Side-chain substitutions in a nanobody designed against Syd

The target was the protein Syd from Idiomarina loihiensis: MKTLEESIDALMTRYKENVPVRYTEYVEEWNSPIYGTVIDENTVEWTPCRQPEALNFDDLESALEMSFHQSIKTLFGRWYAGDLALDYQGHTISLLQTQSAEDGERLLENITGHILMKRRLKQPETVFIGLGSEDDGLLVTIDNQSGAVGLEWVGKEQHDVLSDSLAAWLDNCQPQVETDKNS

The starting binder was a nanobody (VHH): EVQLVESGGGLVQAGGSLRLFCAASGFIVSNNYMAWLRQAPGKRREWVALIYATGHTDYADSVKDRFTISRDNAKNTVSLQMNSLKPEDTAIYFCAAKTIHHWRKFEYDYWGQGTQVTVSS

Predicted starting complex, target first:
């Protein structure tokens, strides 16, 4: 029986094997622990590394008077990494990660904004974990109550449930082989 | 189609005040990062103020305590109250927006055309 942690780690291993050189946006001031060779003023190579202390959701849970589904906390608390370009059933998805502790705090601010939007709209609370790479505003989210992974447009409810759990969903994602980074 | 339209610019004497407005259509200001940036002649564009979807605000050191960013969710607008204006505040001021899930992107997703603010000595 594979835990969520094992599914995340297996995905990271598959990603490194299939995308042996990985690029992300370079922001010199961030000095991220994942940064390797700087390619140009905007591009750096990266390598994932384990978070020494997992991103802490406790203060946010207290402020919002809610508990986040454990799969959300585990996903964002395990690795520092660039976003992962994945294929799921022929669709391209960017799975979001954090690149440093500071980046994690920015993520939490934006998760807060998303939750407040869901509350204003009286929609079930979800947390974004990925982006549809071809459509502005298409999110991959986790339903906070059920842990279901689904698709939703910004400002709308999940319209398509992809998996009952994050672990199962990750096990069915494959690294997107970059066909041409100059296109 | 997303559009941001700035207004409220003009000529003002040093020490005066001015309020800029940014009207948004095609998206909701309270769901996004909203920011003001400015560009003086011959200088790089610089960040001035940011309001998060949460309502939290942040300011460049050069304008802190003089400028206040705020939003009106009912009118779907963001404003910048500029007090104690100095000649070095002279610039074109731009409203910009970025979606909350693009927090790491360097570039803002949407920009207005800008409004001129001129502060005479």
């Amino acid at each position: 029986m594979k835990t969520l942690e094992e599914s995340i780690d297996a995905l990271m291993t598959r990603y490194k094997e299939n995308v042996p050189v990985r690029y992300t946006e370079y922001v010199e001031e961030w000095n991220s622990p994942i940064y390797g060779t700087v390619i140009d003023e905007n591009t750096v190579e990266w390598t994932p590394c384990r978070q020494p202390e997992a991103l802490n959701f406790d203060d946010l849970e207290s402020a919002l008077e809610m508990s986040f589904h454990q799969s959300i906390k585990t996903l964002f608390g395990r690795w520092y990494a660039g976003d992962l370009a994945l294929d799921y059933q022929g669709h391209t998805i960017s799975l979001l990660q954090t690149q440093s502790a500071e980046d994690g705090e920015r993520l939490l601010e934006n998760i807060t904004g998303h939750i407040l939007m869901k509350r204003r709209l009286k929609q079930p609370e979800t947390v974004f974990i990925g982006l549809g790479s071809e459509d502005d505003g298409l999110l991959v989210t986790i339903d906070n109550q059920s842990g279901a992974v689904g698709l939703e447009w910004v400002g709308k409810e999940q319209h398509d449930v992809l998996s009952d759990s994050l672990a199962a969903w990750l096990d069915n994602c494959q690294p997107q082989v970059e066909t041409d980074k100059n296109s | 189609e997303v559009q941001l339209v700035e207004s409220g610019g003009g000529l003002v004497q040093a020490g005066g005040s001015l309020r800029l407005f940014c009207a948004a259509s095609g998206f909701i200001v309270s769901n996004n990062y909203m920011a003001w940036l400015r560009q003086a002649p011959g200088k790089r564009r610089e960040w001035v103020a940011l309001i998060y979807a949460t309502g939290h605000t942040d300011y460049a050191d050069s304008v802190k305590d003089r400028f206040t960013i705020s939003r009106d969710n009912a009118k779907n607008t963001v404003s910048l109250q500029m007090n104690s204006l100095k000649p070095e505040d002279t610039a074109i001021y731009f409203c910009a927006a970025k979606t909350i899930h693009h927090w790491r992107k360097f570039e803002y997703d949407y920009w207005g055309q800008g409004t001129q603010v001129t502060v005479s000595s």

The site centered on a helical stretch of Syd from D103 to R120, with a nonpolar patch formed by F128, L131, L139 and V154 beside it. The nanobody's first binding loop, CDR1, lay against Syd M117 and R120, and CDR2 met Syd E109 and T112. CDR3 covered the patch and reached across to Syd W30, D83 and D103. Residues are numbered sequentially along each chain, without an antibody numbering scheme.

All structures, and all judgments of whether a mutation strengthened, weakened or preserved binding, came from computation rather than measurement. Each candidate was made from and compared with the current lead, initially the starting nanobody.

The first candidate combined I28S and K105N. For binding to the target, the pair was predicted to be detrimental. I28 in CDR1 had made no consistent contact, and K105 in CDR3 had only grazed Syd E25. The mutant could not be placed reliably on Syd, and these sparse contacts did not explain why.

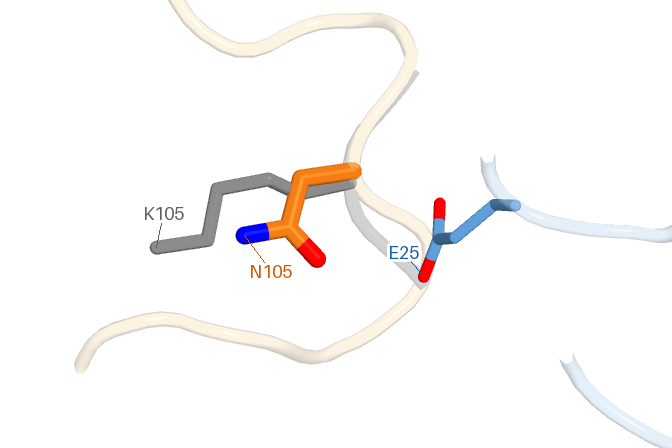
K105N near Syd E25, with the old side chain in gray, the new one in orange and the target in blue. Dashes in these pictures mark polar contacts in a single prediction; the discussion ignores those that don't recur across predictions.

The verdict on I28V with I100L was poorer predicted binding. I100 in CDR3 had rested against Syd N110 and H114, and no dependable model of the new complex emerged. Leucine branches farther from the backbone than isoleucine and may have fitted the helix less well, although I28V could also have contributed.

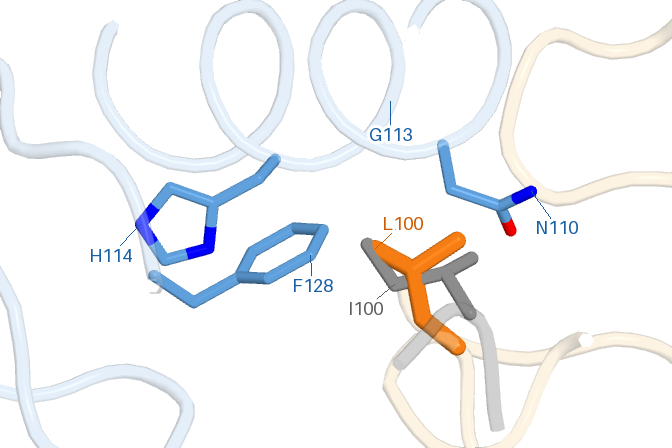
I100L with Syd N110, G113, H114 and F128.

As a result of T54N and W103E, computed affinity fell sharply. T54 in CDR2 had hydrogen-bonded to Syd E109, while W103 in CDR3 had packed against Syd L96, R106 and L107 and hydrogen-bonded to D103. The mutant's binding geometry was uncertain. Replacing a large ring with a negative charge beside leucines and an aspartate was plausibly costly, but the two mutations were not separated.

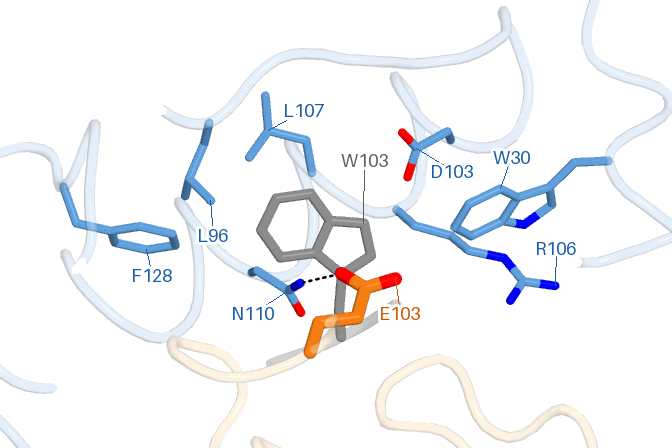
W103E among Syd L96, D103, R106 and L107.

For predicted binding, I28T and N31D in CDR1 were slightly beneficial. D31 kept its contact with Syd M117 and turned a hydrogen bond with Syd R120 into a salt bridge, while T28 now brushed the same arginine. Elsewhere, nanobody H101 gained a hydrogen bond to Syd H114 and lost its packing against L131. Charge pairing was a likely contributor, and both mutations passed into the current lead.

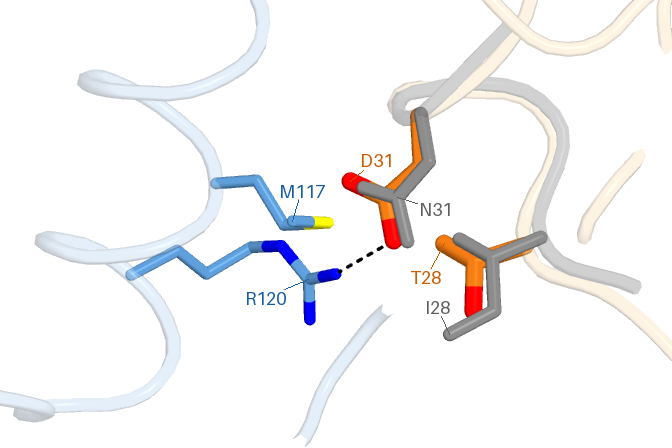
N31D and I28T beside Syd M117 and R120.

The bottom line on H56Q was essentially unaffected binding in the model. In the current lead, this CDR2 histidine hydrogen-bonded to Syd E109, which glutamine scarcely reached. Nanobody Y33 and Y52 also lost packing, perhaps offset by a backbone hydrogen bond from nanobody F106 to Syd E25. Histidine was retained.

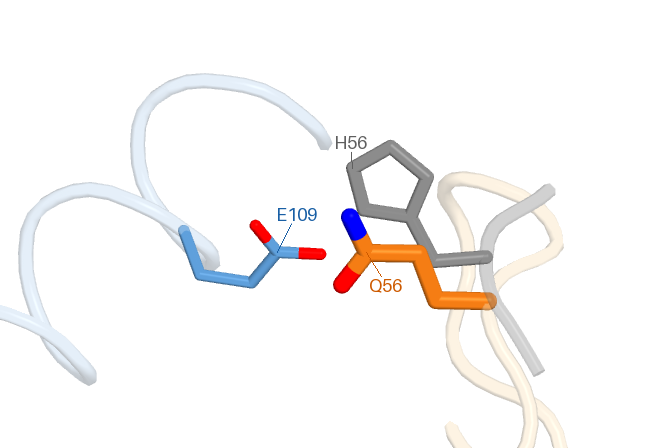
H56Q beside Syd E109.

With H102W in CDR3, predicted affinity dropped steeply. Histidine had touched Syd L131 only lightly, and the tryptophan variant had no reliable bound arrangement. With so little contact to lose, the likelier problem was a lack of room for the larger ring.

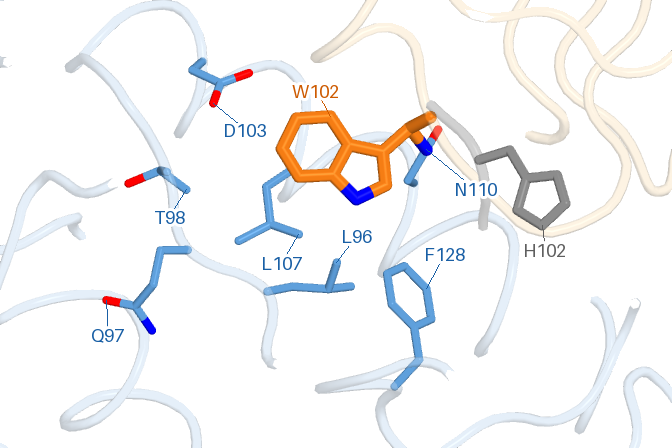
H102W with Syd L96, Q97, T98, L107 and F128.

For binding to Syd, H56R was computed to be beneficial. The hydrogen bond to Syd E109 became a salt bridge, with no other contact changes. Arginine is long and reliably positive, so it probably suited the glutamate better than neutral glutamine or largely uncharged histidine. This candidate became the current lead.

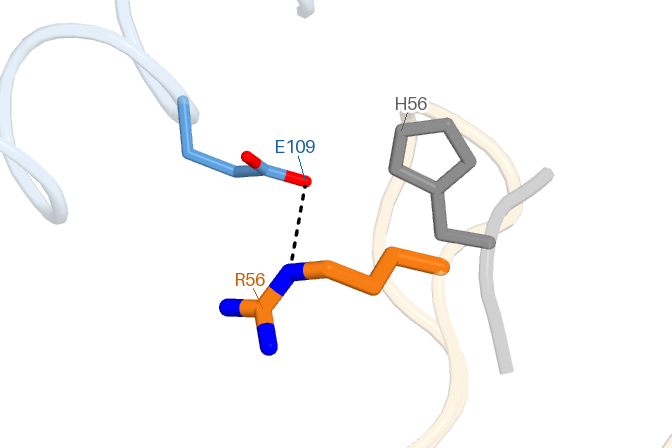
H56R beside Syd E109.

The net result of T28Y and T54R was about the same predicted binding. Y28 packed against Syd R120, whereas R54 stayed against Syd E109 but gave up threonine's hydrogen bond to it and contact with T112. Nanobody R56 lost its salt bridge, and Y52 and I100 lost some packing, while K105 gained a salt bridge to Syd D136. Gains and losses apparently balanced, and neither mutation was kept.

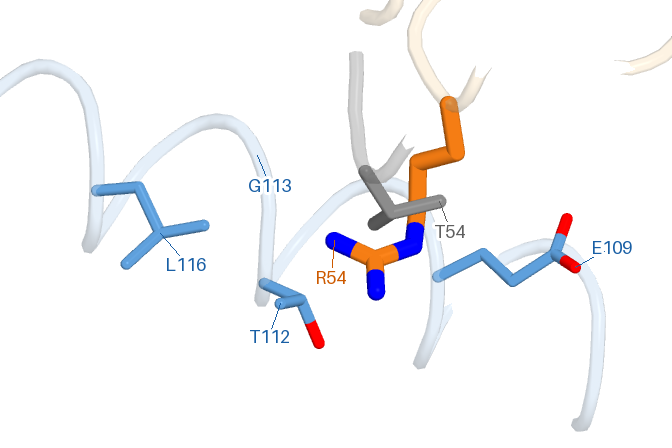
T54R with Syd E109, T112, G113 and L116.

As a result of R104H, modelled affinity decreased. This CDR3 arginine had formed salt bridges with Syd D83 and D103 and a hydrogen bond to the backbone of Q97. Histidine still lay against Syd W30, but its only polar link was a hydrogen bond to D83. It probably lacked the reach and charge to serve both aspartates.

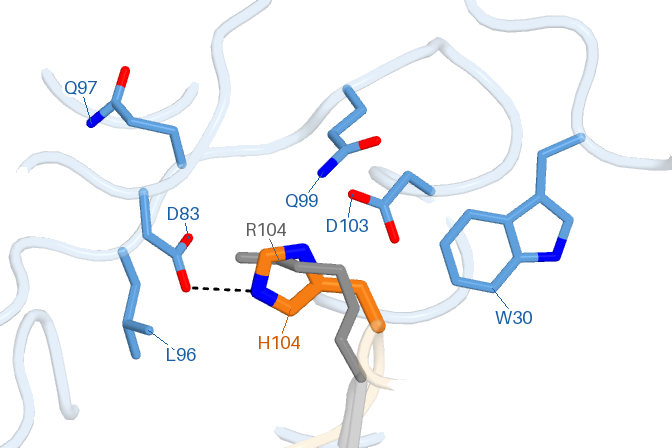
R104H among Syd W30, D83, Q97 and D103.

For binding to the target, H101Y and F106Q in CDR3 were predicted to be highly beneficial. Y101 preserved the hydrogen bond to Syd H114 and the contacts with F128, L139 and V154, and added packing against H114 itself. Nanobody F106 had rested on Syd E25 and V27, whereas Q106 only skimmed V27 and W30, and nanobody I100 lost contact with Syd G113. Tyrosine may have filled the nonpolar patch better while remaining able to hydrogen-bond, although its share of the gain was not isolated. Both mutations entered the current lead.

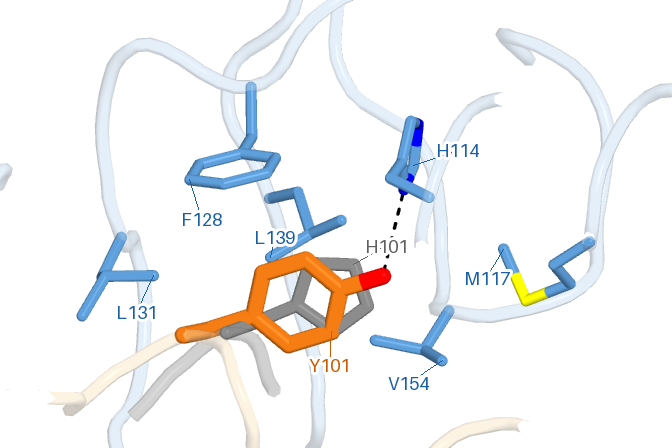
H101Y with Syd H114, F128, L139 and V154.

The verdict on D31I with T54N was much poorer computed binding. I31 still met Syd M117 but could not form the salt bridge to R120. N54 remained against Syd E109 and T112 without threonine's hydrogen bond, and nanobody Y52 and I100 lost some packing. This suggested that contact alone was a poor substitute for polar partners at these charged residues.

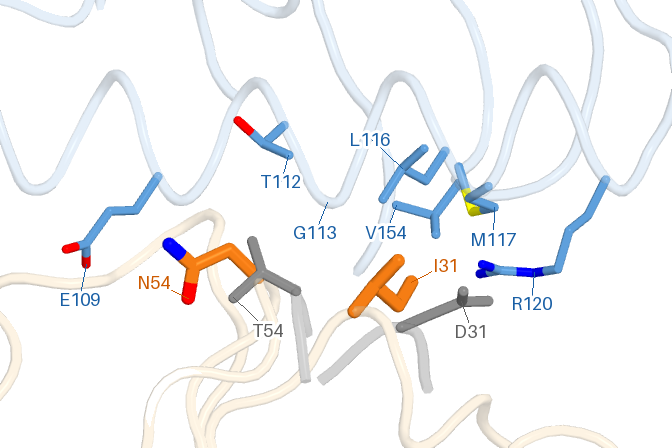
T54N and D31I along Syd E109, T112, M117 and R120.

Following A53Q and H102I, expected affinity declined. A53 in CDR2 had just reached Syd G113, whereas glutamine hydrogen-bonded to Syd N110 and the backbone of E109. I102 packed against Syd L131, as histidine did in the current lead, while nanobody I100 lost contact with Syd H114. Given the added hydrogen bonds, the contacts did not readily explain the decline.

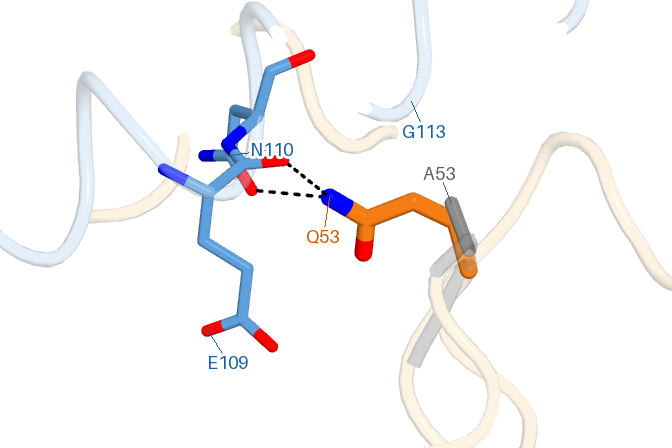
A53Q beside Syd E109, N110 and G113.

For predicted binding, I100S was strongly detrimental. Serine kept the backbone hydrogen bond and packing with Syd N110 but no longer reached H114. Nanobody Y33, Y52 and Y101 each lost an interaction too, and new packing by H102 and Q106 evidently did not compensate. Because the contact with Syd H114 had also vanished in the neutral T28Y and T54R candidate, isoleucine may have mattered more broadly by supporting its neighbors.

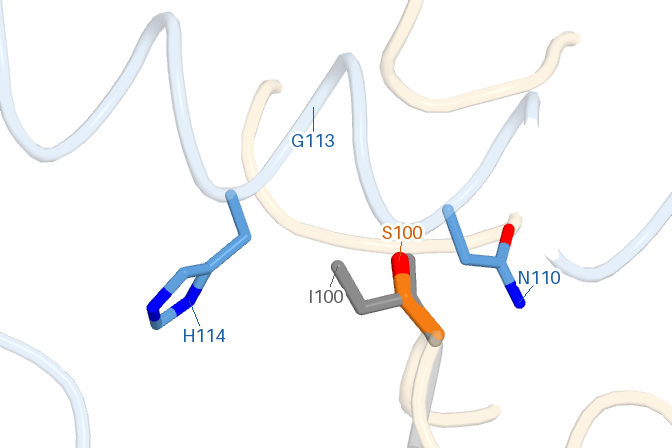
I100S with Syd N110, G113 and H114.

The bottom line on R56E and Q106F was far poorer binding in the model. E56 lost the salt bridge to Syd E109, and nanobody T54 also disengaged from that glutamate, consistent with repulsion between like charges. The restored F106 made only glancing contact with Syd E25, and its contribution could not be separated from the charge reversal.

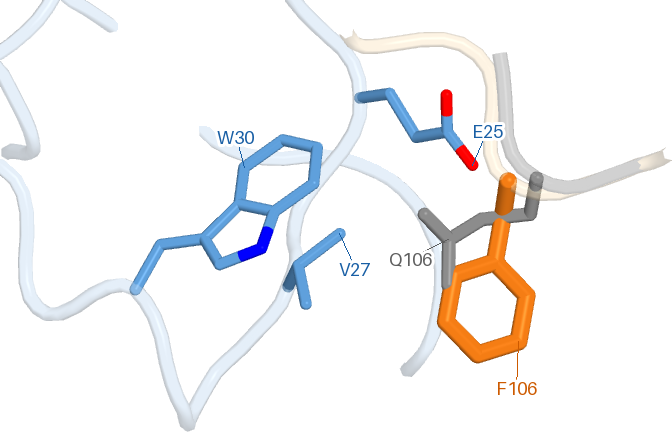
Q106F near Syd E25, V27 and W30.

The best design overall carried I28T, N31D, H56R, H101Y and F106Q, and was predicted to bind far better than the starting nanobody: EVQLVESGGGLVQAGGSLRLFCAASGFTVSDNYMAWLRQAPGKRREWVALIYATGRTDYADSVKDRFTISRDNAKNTVSLQMNSLKPEDTAIYFCAAKTIYHWRKQEYDYWGQGTQVTVSS

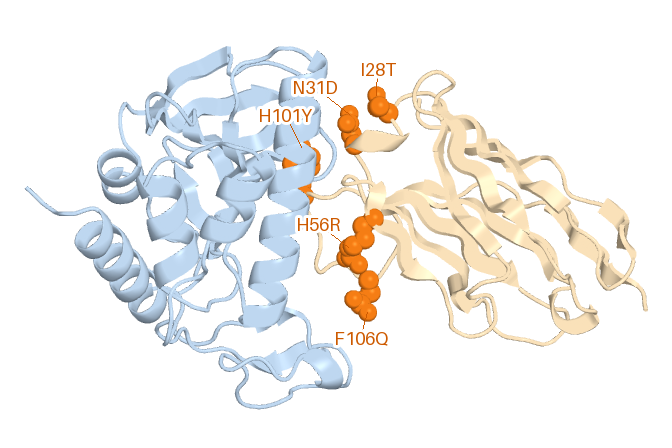
The final complex, with Syd in pale blue, the nanobody in pale orange and the mutated side chains as orange spheres.

Taken together, the predictions favored a binder that matched the charges of Syd: aspartate at position 31 facing Syd R120, arginine at 56 facing Syd E109, and arginine at 104 between Syd D83 and D103. Nanobody T54 and Y33 added hydrogen bonds to Syd E109 and N110, respectively. CDR3 supplied the main packing, with isoleucine at 100 against the helix, tryptophan at 103 against Syd L96, R106 and L107, and tyrosine at 101 on the nonpolar patch, favored in combination with glutamine at binder position 106.

The clearest changes to avoid in the binder were serine at 100, a bulky tryptophan at 102 and the shorter histidine at 104. Evidence from paired mutations also argued against acidic side chains at 56 or 103, and against giving up the polar interactions at 31 and 54.